Antibody Fv substitutions against a DUF930 domain-containing protein

The target is a DUF930 domain-containing protein from Chelatococcus reniformis.

Target sequence: MIRMAVLAMGVTLLGVAQAAAESHLDHVLKRLEPDSRFNQVCDMAAMAAIGKSEAGLRPDRAMLDAAGPVKRVGDTATGEGAVIRSKGHWYGLSFVCETTPDRMRVRSFDYKLLGEIPQSKWEELGLWR

Starting Fv, numbered sequentially along each chain: VH: EVKLEESGGGLVQPGGSMKLSCVASGFSFSNSFMNWVRQSPEKGLDWVAEIEIKLYDGVTHYAESVKGRFTISRDDSKNSVYLQMNNLRPEDTGIYYCTPKIVAMRYWGQGTLVTVSA VL: DVVMTQTPLSLPVSLGDQASISCRSSQSVVNKYGNNYLHWFLQKPGQSPKLLIYKASNRASGVPERFSGSGSGTDFTLKISRVEAEDLGVYFCSQDLQLPITFGGGTKLEIK

Computed backbone of the complex, before any changes:
Amino acid sequence: MIRMAVLAMGVTLLGVAQAAAESHLDHVLKRLEPDSRFNQVCDMAAMAAIGKSEAGLRPDRAMLDAAGPVKRVGDTATGEGAVIRSKGHWYGLSFVCETTPDRMRVRSFDYKLLGEIPQSKWEELGLWR
Amino acid sequence: EVKLEESGGGLVQPGGSMKLSCVASGFSFSNSFMNWVRQSPEKGLDWVAEIEIKLYDGVTHYAESVKGRFTISRDDSKNSVYLQMNNLRPEDTGIYYCTPKIVAMRYWGQGTLVTVSA
Amino acid sequence: DVVMTQTPLSLPVSLGDQASISCRSSQSVVNKYGNNYLHWFLQKPGQSPKLLIYKASNRASGVPERFSGSGSGTDFTLKISRVEAEDLGVYFCSQDLQLPITFGGGTKLEIK
Repeated sequence: MIRMAVLAMGVTLLGVAQAAAESHLDHVLKRLEPDSRFNQVCDMAAMAAIGKSEAGLRPDRAMLDAAGPVKRVGDTATGEGAVIRSKGHWYGLSFVCETTPDRMRVRSFDYKLLGEIPQSKWEELGLWR
Repeated sequence: EVKLEESGGGLVQPGGSMKLSCVASGFSFSNSFMNWVRQSPEKGLDWVAEIEIKLYDGVTHYAESVKGRFTISRDDSKNSVYLQMNNLRPEDTGIYYCTPKIVAMRYWGQGTLVTVSA
Repeated sequence: DVVMTQTPLSLPVSLGDQASISCRSSQSVVNKYGNNYLHWFLQKPGQSPKLLIYKASNRASGVPERFSGSGSGTDFTLKISRVEAEDLGVYFCSQDLQLPITFGGGTKLEIK
């Protein structure tokens, strides 16, 4: 295999190919309206953060405005009424989410888990099994 | 309280190597992008590298002046970010800070001094 | 790269004076949603930089009301309405709209 003659240009071509091979997620996010993109990346960050840090939680849904308003200053959102679903149960949280300037990524996410939401309150909050 | 403690600086000859460490607490380290920024009298403040979070596969970014020589890495289990510096040059001399990308680099450590001199 | 140019390089003042520091970027630092990615820091002797103003005009927590930021696009101003001794040091502007993150060369606020 002639690394230099073909693949030195191949190193450049591999760099170009890697840059051109955007993820499917990146293509989906780029098509979203600005506020929808913001919400999508913050929801994903919330689920990832909680799944990583909270033993026994495997979040599969997040709604950051379910039980209260979200305040946004620039590309930073804060709220006290976010919810996540894990294994058929809903949990409340407060959060701070800051995206990159293009809203493609979350560059910091912080939260405080507030506890399980009793099923008797699910309909009021728009929650579903 | 946010706390950032850089370490690992010192005197090194040109062409040498050095690894910097930064231990963080008081914020969600594993959910924050981490950066190295350096400062020298000659060049002022100079961004060096950024590492993203595990959600984005830990993607890294480098200033052109250090690309290929420096490697940023993180260990979320230790709340630590590292900077491996190889083939060091006199222009790499400066105080190196780690900063999380939280509201325009709000939090800075005290820095660790790197001196590259013959 | 976005070049950040500060003026003046040195700003001698008497205590109680107003002070005004300018920062100009070589290209716009506004994202497509209208947010300015322009920030101001103060570095006192022997200390690390400290955030004063973020996204052009928002005071960081604990920053006195005498500090204010204004401007948009490429031209930004930091104002201090009444300079106090604790305000002395070097002021930097920075942009983080895009990588590489870039900083101004600094403005030294010092006593006449």

Every structure described here, and every gain, loss or tie, is a computational estimate rather than a measurement.

Problem: Light-chain L97, in CDR-L3, rests against target P101. Does L97->V hurt binding?

Solution: No, it is predicted to help, and this candidate becomes the current lead. The shorter valine only grazes target P101, while light-chain N31 now settles against that proline. Trimming the side chain may give the neighboring loop room to fit.

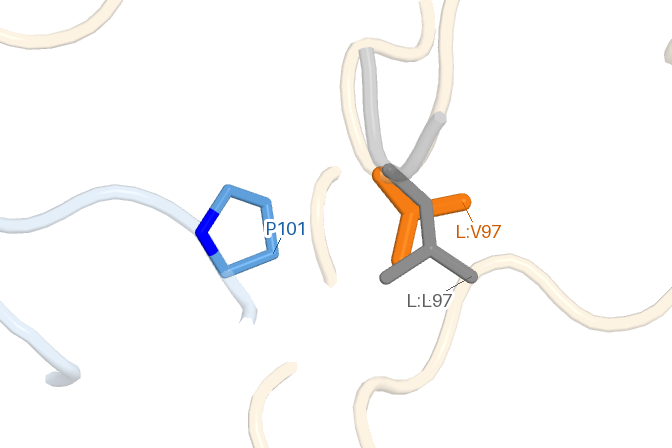
Light-chain L97->V beside target P101, with the old side chain gray, the new one orange and the target blue. Each close-up shows one of several predicted models, with close polar atoms joined by dashes; the text counts only contacts that most of the models share.

Problem: Light-chain Y33, in CDR-L1, lies against target P34, D102 and R103 and hydrogen-bonds to target R37. Is Y33->N an upgrade or a downgrade?

Solution: A large predicted downgrade, so tyrosine stays. No reliable pose emerges. Asparagine can form hydrogen bonds, but probably lacks the reach and broad surface needed to span this patch.

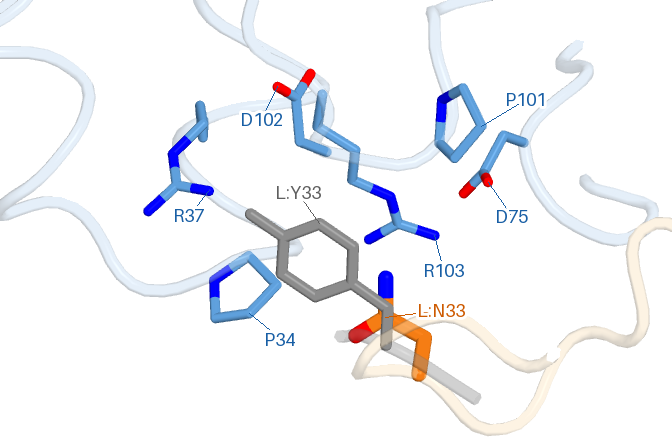
Light-chain Y33->N with target P34, R37, D102 and R103.

Problem: In CDR-H1, heavy-chain S28 touches target D110, and heavy-chain S32 skims target R107 and S108. What does S28->T + S32->A do to affinity?

Solution: It sharply lowers predicted affinity, and neither substitution is kept. Threonine hydrogen-bonds to target D110, alanine meets target S108, and heavy-chain N31 gains a hydrogen bond to the backbone of target F109. However, heavy-chain S30 and N31 lose their hydrogen bonds to target K52. Those losses may outweigh the gains, though neither substitution can be blamed alone.

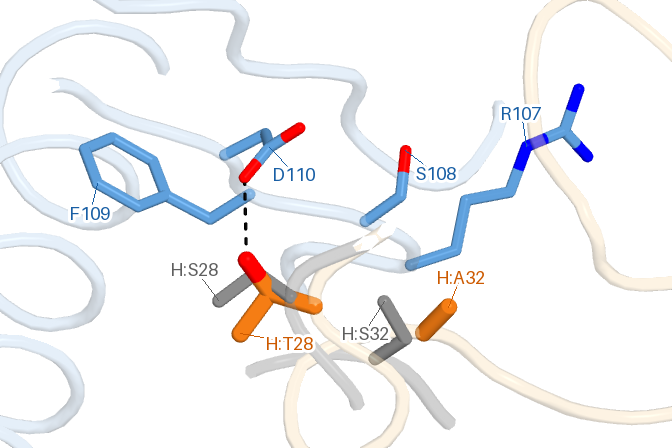
Heavy-chain S28->T + S32->A along target R107, S108, F109 and D110.

Problem: Light-chain D96, in CDR-L3, forms a salt bridge with target R107. If D96->E is made, does binding suffer?

Solution: No, it is expected to hold steady, and the current lead keeps aspartate. Glutamate preserves the salt bridge but brings its negative charge near target E98. The extra length appears to offer no net benefit.

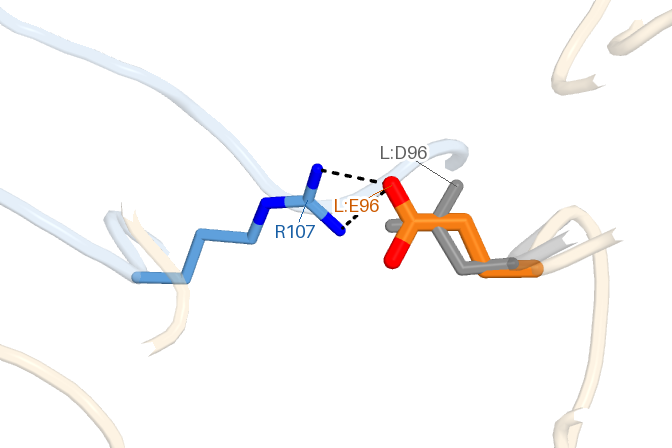
Light-chain D96->E beside target R107.

Problem: In CDR-H1, heavy-chain N31 touches target A49 and F109 and hydrogen-bonds to target K52, while heavy-chain F33 covers target T100, R105, V106 and R107. Their backbones pair with those of target F109 and R107, respectively. Does N31->Y + F33->H hurt binding?

Solution: Yes, predicted binding falls steeply, and the pair is discarded. The candidate cannot be placed on the target with confidence. A bulky tyrosine might crowd the backbone pairing, or the more polar histidine might replace phenylalanine poorly, but their effects cannot be separated.

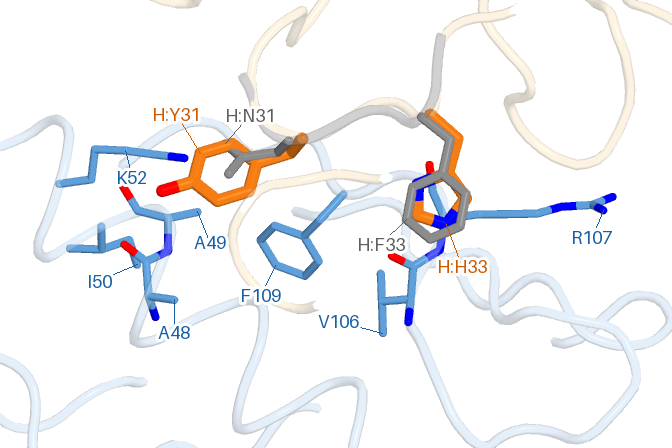
Heavy-chain N31->Y + F33->H, laid onto the earlier design's pose, near target A49, K52, V106, R107 and F109.

Problem: Heavy-chain K101, in CDR-H3, lies against target R107, with their positive charges close, and its backbone hydrogen-bonds to target S108. Is K101->A an upgrade or a downgrade?

Solution: A predicted upgrade, which joins light-chain L97->V in the current lead. Alanine still touches target R107, although the hydrogen bond disappears. The likely benefit is relief from charge repulsion while some nonpolar contact survives.

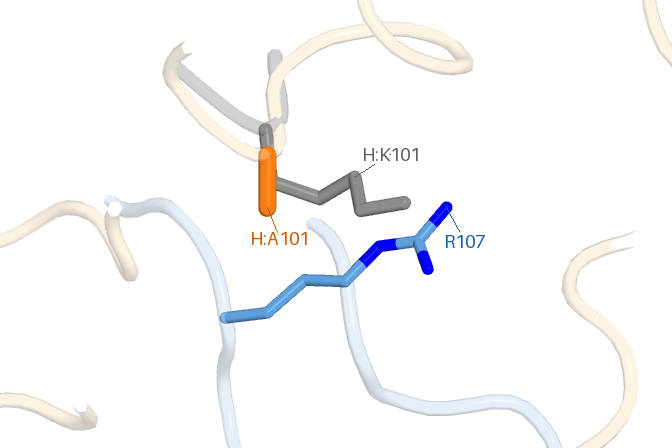
Heavy-chain K101->A beside target R107.

Problem: Heavy-chain F33 covers target T100 and R105 through R107. Light-chain N31, in CDR-L1, touches target P101 and hydrogen-bonds to its backbone and to target D75. What does heavy-chain F33->V + light-chain N31->A do to affinity?

Solution: It greatly lowers computed affinity, so the current lead stands. Valine retains only the contact and backbone pairing with target R107, and alanine touches target P101 without either hydrogen bond. Elsewhere, a few contacts form, while hydrogen bonds to target K52 and a contact with target A48 vanish. Lost aromatic surface and lost polar bonds could both contribute.

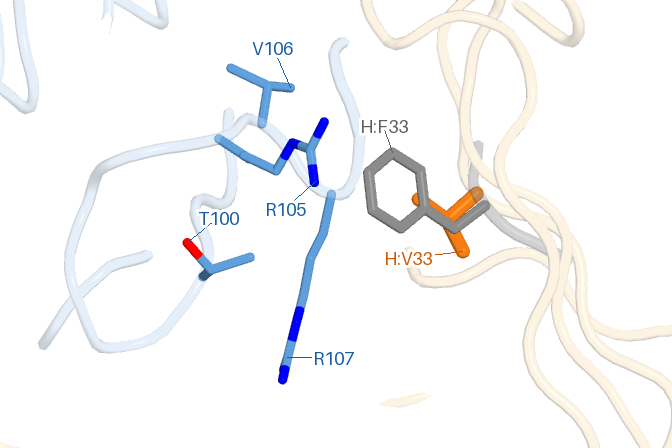
Heavy-chain F33->V with target T100, R105, V106 and R107.

Problem: Heavy-chain S28 touches target D110, and heavy-chain L55, in CDR-H2, sits on A45 and A48 of a target helix. If S28->T + L55->F is made, does binding suffer?

Solution: Yes, modelled binding suffers badly, and the pair is dropped. Threonine hydrogen-bonds to target D110, and phenylalanine trades target A45 for M44 while keeping A48. Target K52 gains a salt bridge with heavy-chain D76 but loses its hydrogen bonds to heavy-chain S30 and N31. The loops may seat less well despite the added contacts, through either substitution or both.

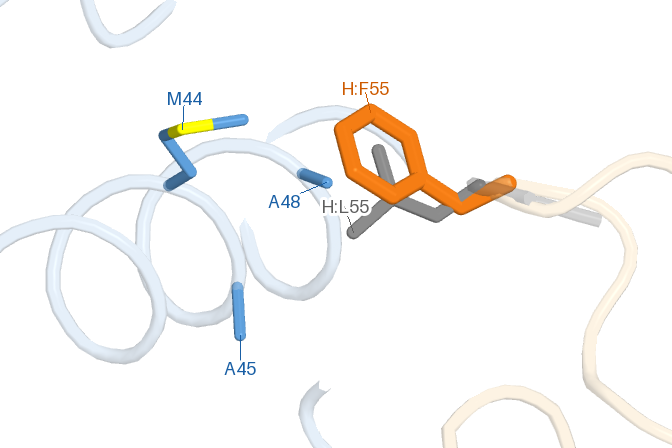
Heavy-chain L55->F against target M44, A45 and A48.

Problem: Heavy-chain A101 rests against target R107. Does A101->G hurt binding?

Solution: Yes, the predicted loss is large, and alanine stays. Glycine only brushes target E98, R107 and S108. Like alanine, it avoids lysine's charge, but it lacks a methyl group and makes the backbone more flexible. This position seems to suit a small, uncharged side chain that still makes contact.

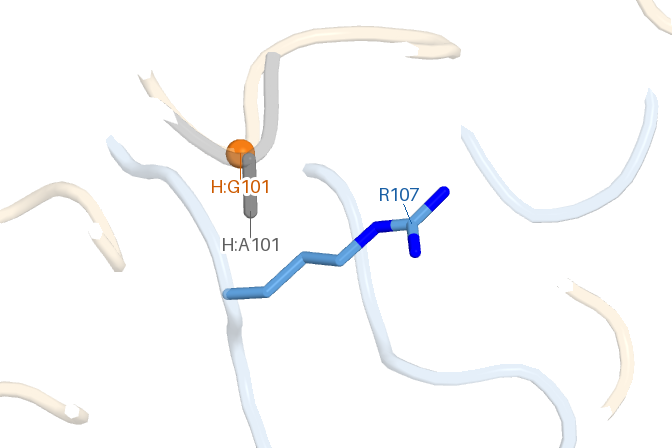
Heavy-chain A101->G beside target R107.

Problem: Light-chain Y37, in CDR-L1, hydrogen-bonds to target D75 and leans on target P101. Is Y37->R an upgrade or a downgrade?

Solution: A steep computed downgrade, so it is not carried forward. The pose is too uncertain to assign contacts. Arginine could in principle pair with aspartate, but its long, flexible chain probably cannot reproduce the fit of a ring against proline.

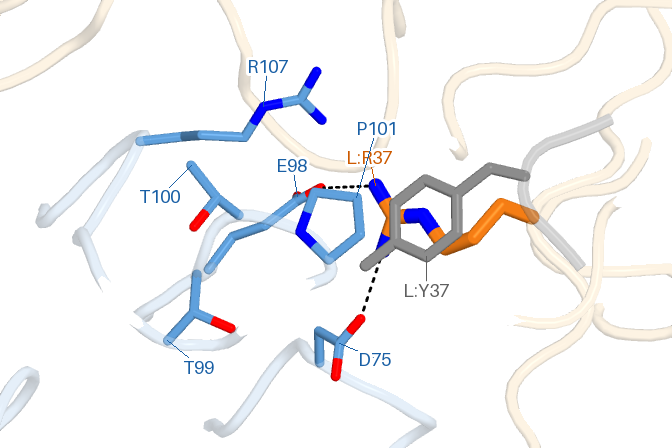
Light-chain Y37->R near target D75, E98, P101 and R107.

Problem: Light-chain Y37 still bridges target D75 and P101. What does Y37->H do to affinity?

Solution: It lowers predicted affinity substantially, and tyrosine remains. Histidine keeps both the hydrogen bond and the proline contact, so the contacts do not explain the drop. Tyrosine's particular size and geometry may matter.

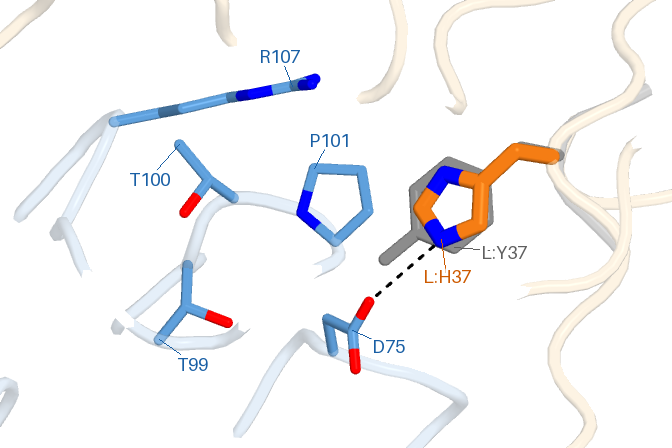
Light-chain Y37->H near target D75, T100, P101 and R107.

Problem: Heavy-chain L55 spans target A45 and A48. If L55->I is made, does binding suffer?

Solution: Yes, it is expected to suffer, and leucine is retained. Isoleucine touches target A48 but loses A45. It is similarly hydrophobic, so branching closer to the backbone probably gives it a poorer shape for this helix.

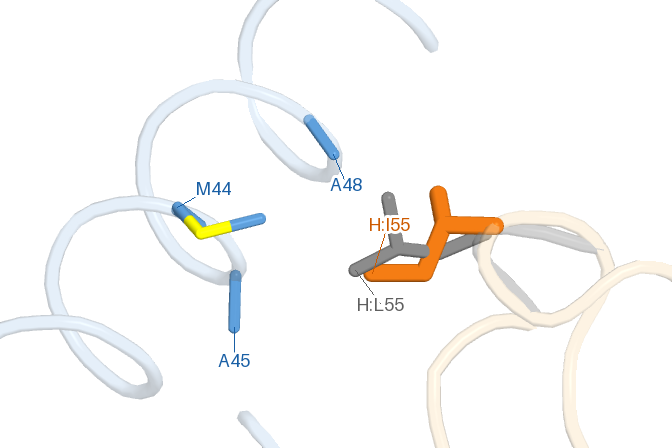
Heavy-chain L55->I beside target M44, A45 and A48.

Problem: The backbone of heavy-chain S30, in CDR-H1, hydrogen-bonds to target K52. Heavy-chain Y56, in CDR-H2, lies on target R105 and V106 and hydrogen-bonds to the latter's backbone. Does S30->P + Y56->H hurt binding?

Solution: Yes, modelled binding is far weaker, and the current lead is unchanged. Proline and histidine touch the same target residues but lose those hydrogen bonds. Despite new polar contacts elsewhere, heavy-chain N31 also loses its bond to target K52, and heavy-chain L55 leaves target A45. Proline's rigidity, histidine's shorter reach or both may be responsible.

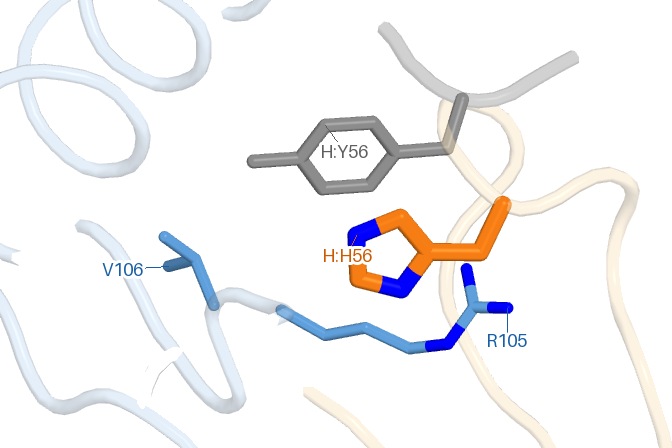
Heavy-chain Y56->H with target R105 and V106.

Problem: Heavy-chain S32 skims target R107 and S108, while heavy-chain K54, in CDR-H2, has no consistent target contact. Is S32->V + K54->E an upgrade or a downgrade?

Solution: A predicted upgrade, and both substitutions enter the current lead. Valine sits against target S108, glutamate just reaches target K52, and light-chain K32 no longer lies near the like-charged target R37. Better filling and a more compatible charge are plausible causes, but neither is isolated. Alanine at heavy-chain position 32 also meets target S108 in a losing pair, so that contact alone guarantees nothing.

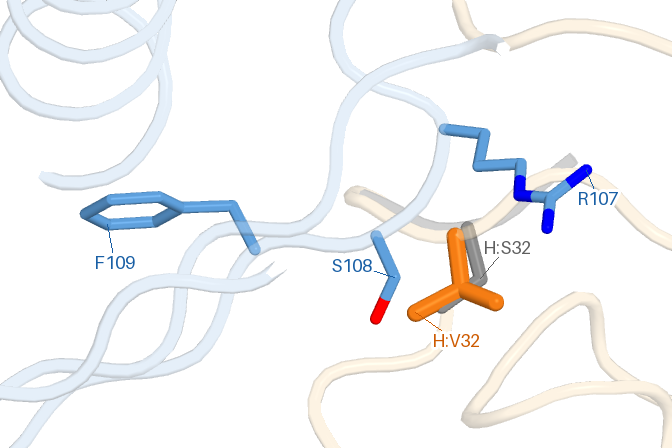
Heavy-chain S32->V along target R107, S108 and F109.

The best design overall combines light-chain L97->V with heavy-chain S32->V + K54->E + K101->A, and is predicted to bind far better than the starting Fv.

Final sequence: VH: EVKLEESGGGLVQPGGSMKLSCVASGFSFSNVFMNWVRQSPEKGLDWVAEIEIELYDGVTHYAESVKGRFTISRDDSKNSVYLQMNNLRPEDTGIYYCTPAIVAMRYWGQGTLVTVSA VL: DVVMTQTPLSLPVSLGDQASISCRSSQSVVNKYGNNYLHWFLQKPGQSPKLLIYKASNRASGVPERFSGSGSGTDFTLKISRVEAEDLGVYFCSQDVQLPITFGGGTKLEIK

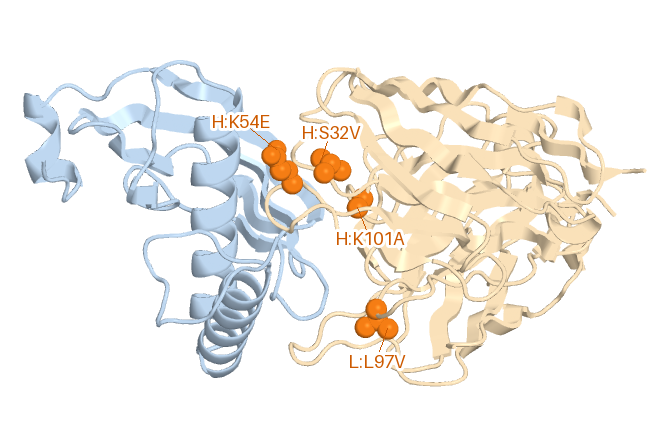
The whole final complex, with the target pale blue, the binder pale orange and side chains that differ from the start as orange spheres.

Against this target, the predictions favor aromatic side chains at four positions: heavy-chain F33 and Y56 around target R105 and V106, light-chain Y33 by target P34 and R103, and light-chain Y37 on target P101. The light-chain evidence is firmer, because those tyrosines are replaced singly. Heavy-chain L55 supplies the preferred hydrophobic shape for the target helix.

The modelled interface also keeps a polar network. Heavy-chain N31 and F33 pair with a target strand through their backbones, and light-chain N31, N35 and Y37 hydrogen-bond to target D75. Acidic residues meet the target's arginines, heavy-chain E52 at R105 and light-chain D96 at R107, where glutamate does about as well.

The predictions further favor valine at light-chain position 97, alanine at heavy-chain position 101, and heavy-chain V32 and E54 together. They argue against lysine or glycine at heavy-chain position 101, against replacing the interface aromatics, and against counting an added hydrogen bond as progress when neighboring contacts are lost.